# Design review: a minibinder against XisI

The target is the XisI protein from Cyanophyceae.

Target sequence: MDRVNQYRQILRDFLQDFAADDPEAQLIFDEQRDRYLVMHNGWRNDYRIYGCAMQLDLIESKVWIQHNSTEIVIDRELVQRGIAPQDIVLGFRAPKVRERLAALQKNIGSKP

Starting binder sequence: GNVDFVEFYEKHKDILGLPFKDPKALAQYVENQKEEYDIPDSEVTPVVIFELIKKDFGMDLDIPKILQ

A model of the two together, with the target as the first chain:
Amino acid sequence: MDRVNQYRQILRDFLQDFAADDPEAQLIFDEQRDRYLVMHNGWRNDYRIYGCAMQLDLIESKVWIQHNSTEIVIDRELVQRGIAPQDIVLGFRAPKVRERLAALQKNIGSKP
Amino acid sequence: GNVDFVEFYEKHKDILGLPFKDPKALAQYVENQKEEYDIPDSEVTPVVIFELIKKDFGMDLDIPKILQ
Repeated sequence: MDRVNQYRQILRDFLQDFAADDPEAQLIFDEQRDRYLVMHNGWRNDYRIYGCAMQLDLIESKVWIQHNSTEIVIDRELVQRGIAPQDIVLGFRAPKVRERLAALQKNIGSKP
Repeated sequence: GNVDFVEFYEKHKDILGLPFKDPKALAQYVENQKEEYDIPDSEVTPVVIFELIKKDFGMDLDIPKILQ
């Protein structure tokens, strides 16, 4: 299994594990465009529960964390599942911030 | 500015317990939102936390009433 297909399987498994046993969690996988989402869609008591819980994109062989409205530390989970830390991009950060973080990672070799 | 997440969670458990199983989950969610939106520690107030939850979970919260 090549690296990109390996990453696709990790993303599917991670989001499936998150959504396991939660009928209000809806997985939305567009594998043609490599967009992997889980939505909250339901009701808890009389409160509406609706929103994107997580969005992960695979772009040019890298995993982009685009949104996280959960308590999961996504990058740590993905590294534990086998995604190389240098292949994870914090897509919710502005481009200038991402460039600064990439430069720090290369010079120091660790994430703060 | 500083929120005691155990005390805050227990006081509002009827709402906060819906998306979060315990105070630790709430605290980590807030840390994740601080990172995503670049929110300074001094701005992490009960109002801001409920506004984030309202936005992220679509819950129709009457925040002034909850905090009264």

All structures and binding effects described here are computed, not measured.

## Step 1: p.Tyr29Leu

Binder Tyr29, in helix 2, rests against target Ser69, Thr70 and Glu71. With leucine there, the design ranks worse than the start. Leu29 still reaches Thr70 and Glu71 but not Ser69, which now hydrogen-bonds to binder Asp56. The aromatic ring probably covers this loop more fully.

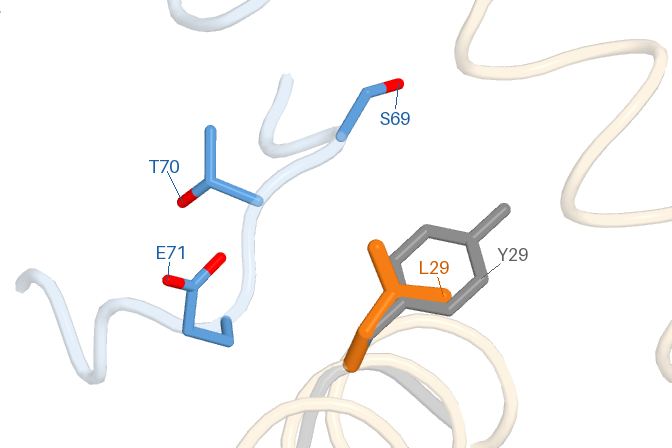
The p.Tyr29Leu site, with the old side chain gray, the new one orange, and target Ser69, Thr70 and Glu71 blue. The close-ups each come from a single predicted structure, whose polar contacts are dashed; the text goes by what most predictions agree on, which may be fewer bonds.

## Step 2: p.Asn32Gln

Binder Asn32, in helix 2, hydrogen-bonds to the backbone of target Thr70 and Ile72. Lengthening it to glutamine brings a large predicted loss. The variant cannot be placed reliably, but an extra methylene could plausibly push the amide out of register with that backbone.

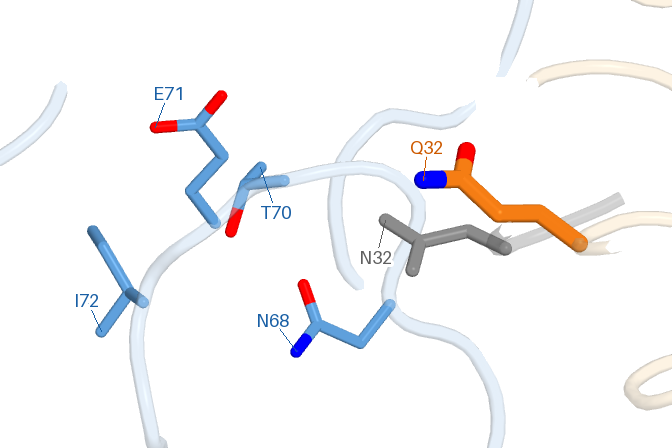
The p.Asn32Gln site beside target Asn68 and Thr70 to Ile72.

## Step 3: p.Glu36Asp and p.Asp56Asn

Binder Glu36, in helix 2, touches target His67 and Phe92 and hydrogen-bonds to His67 and the Asn68 backbone. Binder Asp56, in helix 3, touches target Ser69. The double edit underperforms in silico, and its binding geometry is uncertain. Aspartate may be too short at position 36, though this step cannot separate the edits.

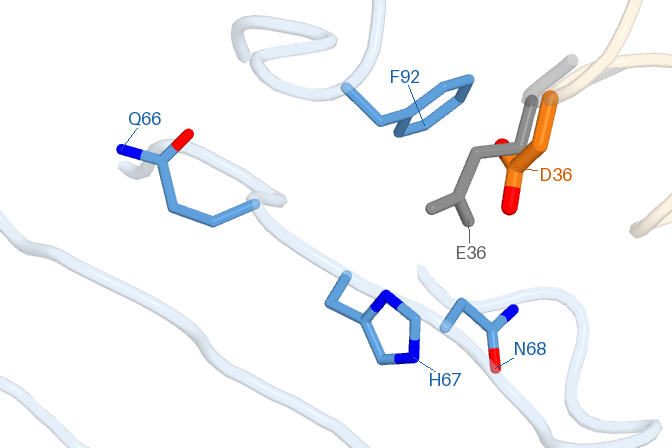
The p.Glu36Asp site with target Gln66, His67, Asn68 and Phe92.

## Step 4: p.Gly58Ala

Gly58, in a binder loop, shares a main-chain hydrogen bond with target Tyr50. Alanine is predicted to stabilize the complex, and this design becomes the current lead. The bond persists, and Ala58 also packs against Tyr50, so the benefit likely comes from its added methyl group.

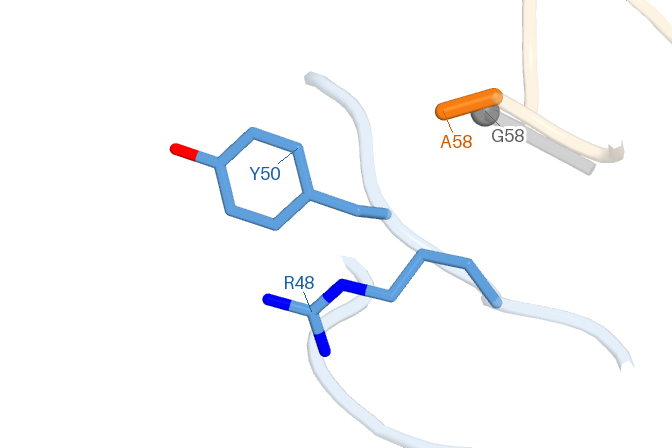
The p.Gly58Ala site beside target Arg48 and Tyr50.

## Step 5: p.Asn32His and p.Ala58Trp

Binder Asn32 bonds to the target backbone at Thr70 and Ile72, while binder Ala58 lies against and bonds to target Tyr50. With both enlarged, the design ranks far worse than the current lead. No dependable arrangement emerges. Either ring might crowd its site, and neither can be blamed alone.

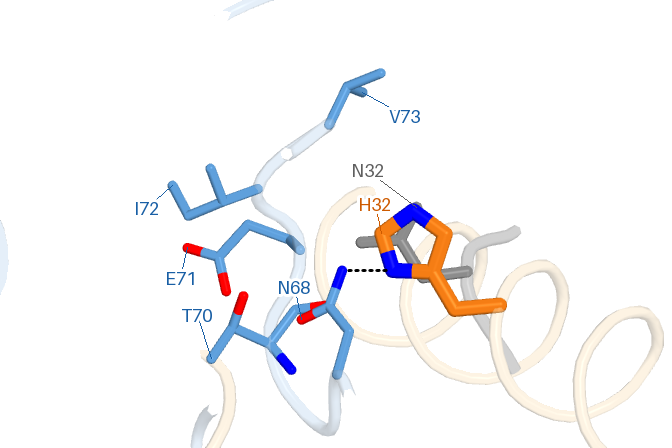
The p.Asn32His site with target Asn68 and Thr70 to Val73.

## Step 6: p.Glu36Gln

This edit removes the charge of binder Glu36, which contacts target His67, Phe92 and the Asn68 backbone. The result is a predicted gain, and Gln36 joins Ala58 in the current lead. It keeps the backbone bond and the Phe92 contact, packs against Asn68 and lets go of His67. A neutral amide of the same length may be easier to bury here than a carboxylate.

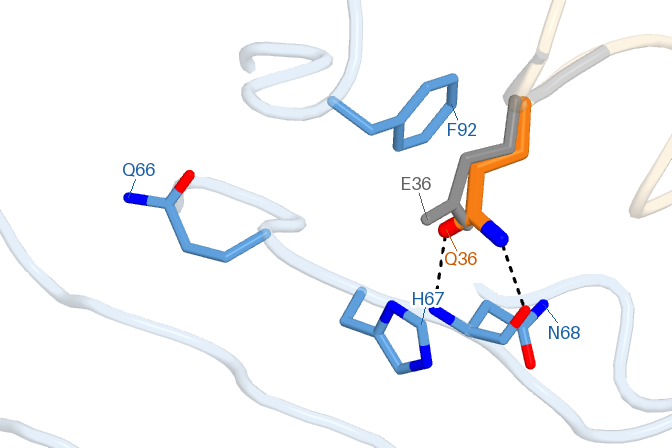
The p.Glu36Gln site among target Gln66, His67, Asn68 and Phe92.

## Step 7: p.Tyr29His and p.Gln36Tyr

Binder Tyr29 covers target Ser69 to Glu71, and binder Gln36 engages target Asn68 and Phe92. Together the edits are predicted to destabilize the complex greatly. The new contacts cannot be assigned with confidence. Losing the amide at 36, shrinking the ring at 29, or both could be responsible.

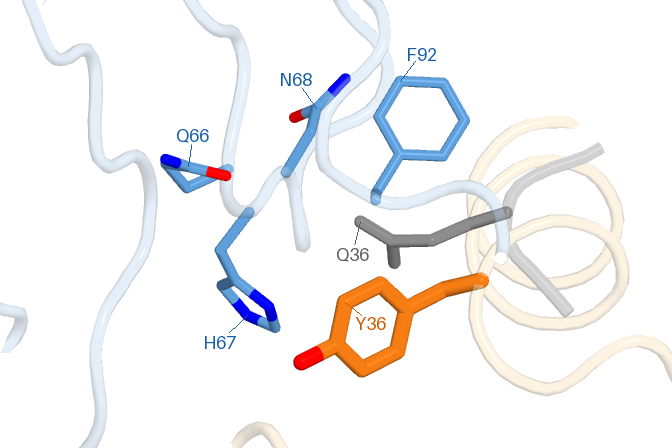
The p.Gln36Tyr site with target Gln66, His67, Asn68 and Phe92.

## Step 8: p.Leu18Phe

Binder Leu18, in helix 1, nestles against target Arg44 and Tyr47, and its backbone hydrogen-bonds to Arg44. Phenylalanine underperforms the current lead in silico by a wide margin. It finds no lasting contact, and binder Phe57 and Ala58 lose their main-chain bonds to target Tyr50. The rigid ring seems to fit poorly and unsettle the neighbouring patch.

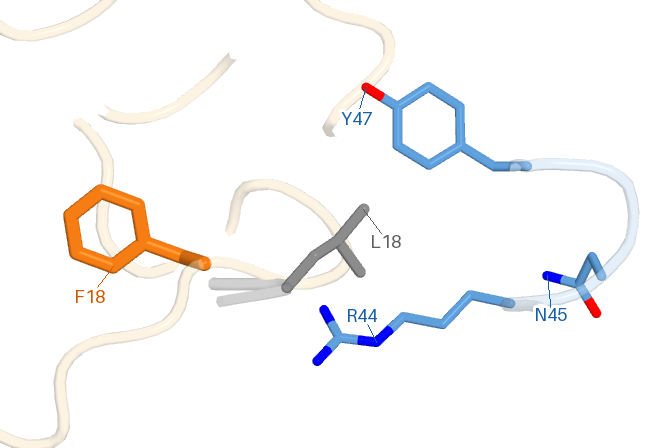
The p.Leu18Phe site near target Arg44, Asn45 and Tyr47.

## Step 9: p.Gln28His

Binder Gln28, in helix 2, lies across target Glu71 and Val73. A large predicted loss follows the change to histidine. His28 retains only Glu71, although the backbone of binder Glu35 gains a bond to target Arg93. Flexible glutamine may reach Val73 where a compact ring cannot.

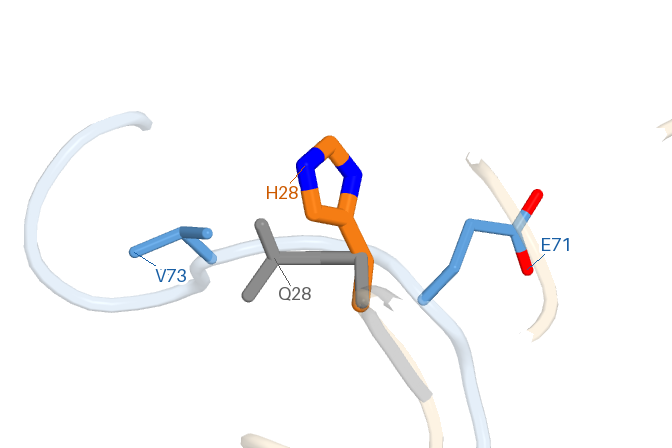
The p.Gln28His site with target Glu71 and Val73.

## Step 10: p.Asp56Asn

Binder Asp56, which touches target Ser69, is now edited alone. The variant outperforms the current lead in silico and replaces it. Asn56 still meets Ser69, and binder Gln36 gains a hydrogen bond to target His67. Shedding a charge may lower the cost of burial. The result also points to p.Glu36Asp as the likely liability in step 3, although the background differs.

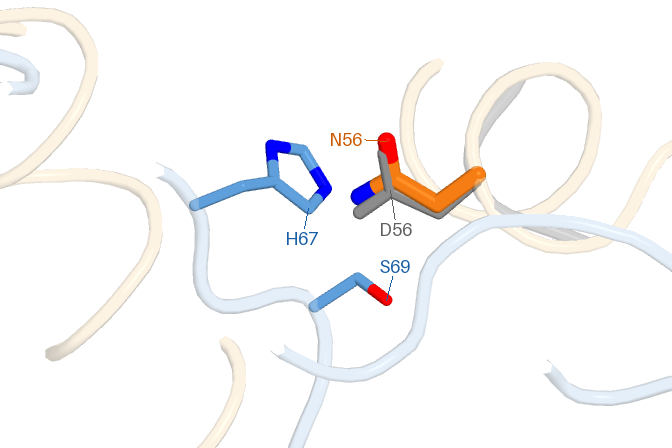
The p.Asp56Asn site beside target His67 and Ser69.

## Step 11: p.Leu18Ser

In the current lead, binder Leu18 touches target Arg44, Asn45 and Tyr47, with a backbone bond to Arg44. Serine ranks far worse. It retains only packing against Arg44, and a new bond from binder Asn56 to target Ser69 does not compensate. Taken with step 8, this suggests that the site favors a medium-sized aliphatic side chain.

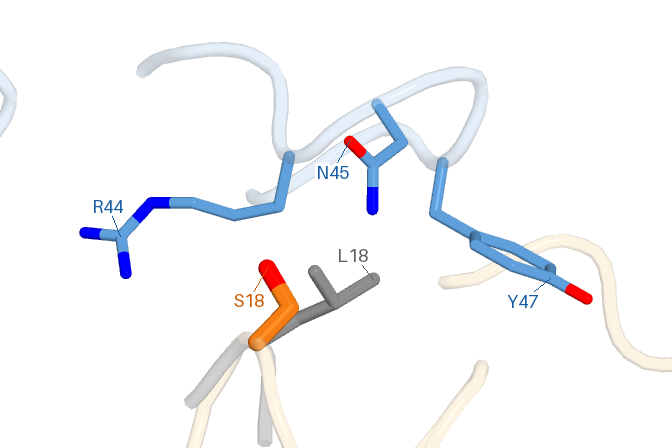
The p.Leu18Ser site with target Arg44, Asn45 and Tyr47.

## Step 12: p.Ile15Arg and p.Glu35Arg

Binder Ile15, in helix 1, only grazes target Tyr47, and binder Glu35, in helix 2, leans on target Phe92. The paired arginines give a predicted loss. Arg15 makes a backbone hydrogen bond to target Asn45 and Arg35 forms a salt bridge with target Asp75, but binder Leu18 loses its hold on Arg44 and Tyr47. That cost probably outweighs the new polar contacts, though each edit's share is unknown.

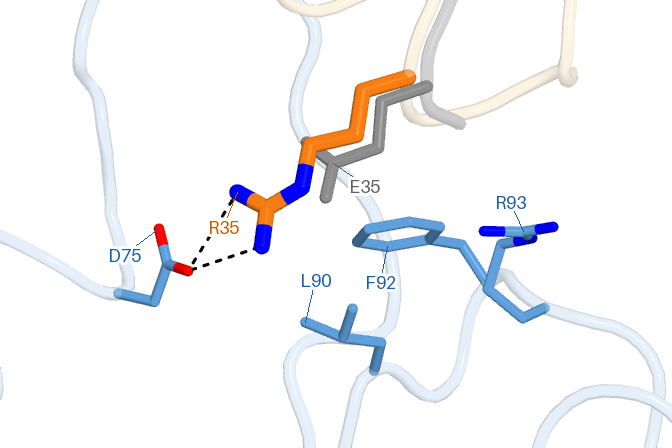
The p.Glu35Arg site with target Asp75, Leu90, Phe92 and Arg93.

## Step 13: p.Pro19Leu and p.Phe57Trp

Binder Pro19, in helix 1, brushes target Arg44. Binder Phe57, in helix 3, touches target His40 and pairs with the Tyr50 backbone. The combination ranks better, and both edits enter the current lead.

Leu19 reaches target Ile49, while Trp57 keeps the old contacts and spreads over target Ile49, Gly51, Cys52, Ala53 and Ser69. Binder Ile15 settles on target Tyr47 and binder Asp38 forms a salt bridge with target Arg93, though binder Gln36 loses its bond to target His67. Broader nonpolar packing is the likely reason, but neither edit is tested alone.

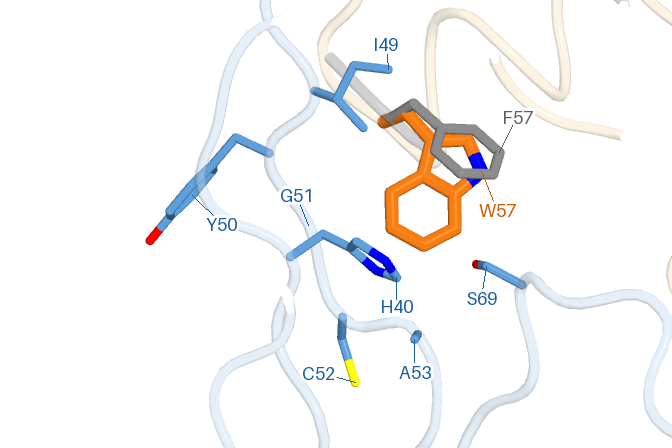
The p.Phe57Trp site with target His40, Ile49 to Ala53, and Ser69.

## Step 14: p.Asn32Arg

Arginine replaces binder Asn32, the hydrogen-bond partner of the target backbone at Thr70 and Ile72. This is predicted to destabilize the complex severely. Arg32 lies along target Glu71 to Val73 without those bonds, and binder Leu19, Ala25 and Gln28 all lose packing. A long, charged chain apparently cannot stand in for the short amide.

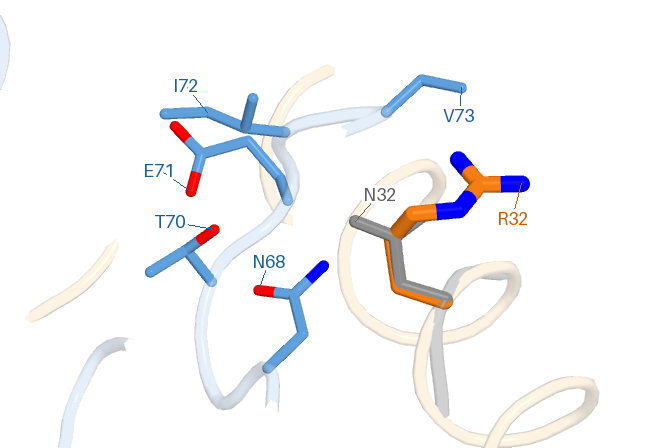
The p.Asn32Arg site beside target Asn68 and Thr70 to Val73.

## Step 15: p.Asn32Val

The same backbone-bonding Asn32 of the binder becomes valine, similar in size but nonpolar. The design underperforms in silico. Val32 touches target Asn68 and Glu71, and binder Gln33 picks up a bond to the target Thr70 backbone, but binder Leu19, Ala25 and Glu35 lose contacts. Valine's side chain cannot hydrogen-bond, which suggests that compactness alone is not enough.

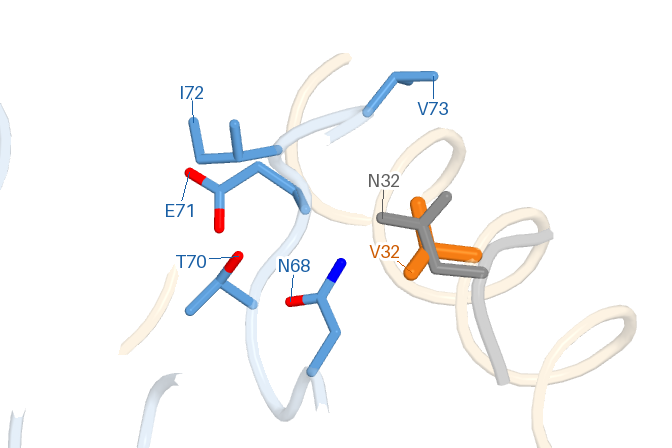
The p.Asn32Val site with target Asn68 and Thr70 to Val73.

## Step 16: p.Leu61Lys

Leu61, in a binder loop, sits against target Tyr47. Lysine produces a large predicted loss. It still touches Tyr47, but binder Leu19 leaves target Ile49, and binder Trp57 leaves target Gly51 and Cys52. A charge in this nonpolar cluster may shift the binder's seating on the strand.

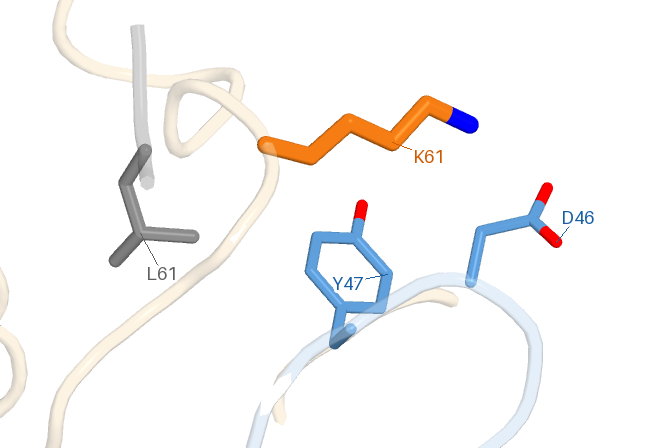
The p.Leu61Lys site near target Asp46 and Tyr47, with the old binder overlaid on the new pose.

## The final design and what the target favors

The best design comes from step 13 and ranks far better than the start, with a confidently predicted interface. It carries p.Pro19Leu, p.Glu36Gln, p.Asp56Asn, p.Phe57Trp and p.Gly58Ala.

Final binder sequence: GNVDFVEFYEKHKDILGLLFKDPKALAQYVENQKEQYDIPDSEVTPVVIFELIKKNWAMDLDIPKILQ

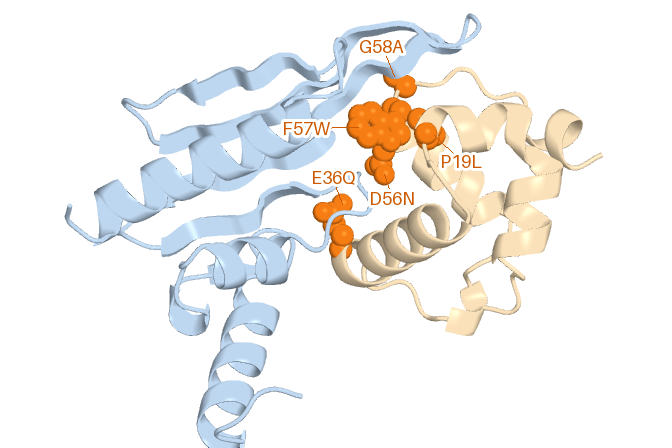
The whole final complex, with the target pale blue, the binder pale orange, and side chains that differ from the start as orange spheres.

Along target His67 to Val73, the predictions favor neutral amides of well-matched length. Binder Asn32 bonds to the target backbone and outranks every replacement tried. Gln36 and Asn56 are preferred to their acidic counterparts, while Gln28 and Tyr29 cover the target loop better than histidine and leucine, respectively.

Along target Arg44 to Ala53, the predictions favor fitted nonpolar packing from the binder: leucine at 18 and 61 against target Tyr47, and alanine at 58 against target Tyr50. Binder Leu19 and Trp57 are favored as a pair, with the main chain of Trp57 bonded to target Tyr50.

The models argue against a longer or nonpolar residue at binder position 32, an aromatic or small polar one at 18, and lysine at 61. They also disfavor new polar contacts that come at the expense of the packing around binder Leu18.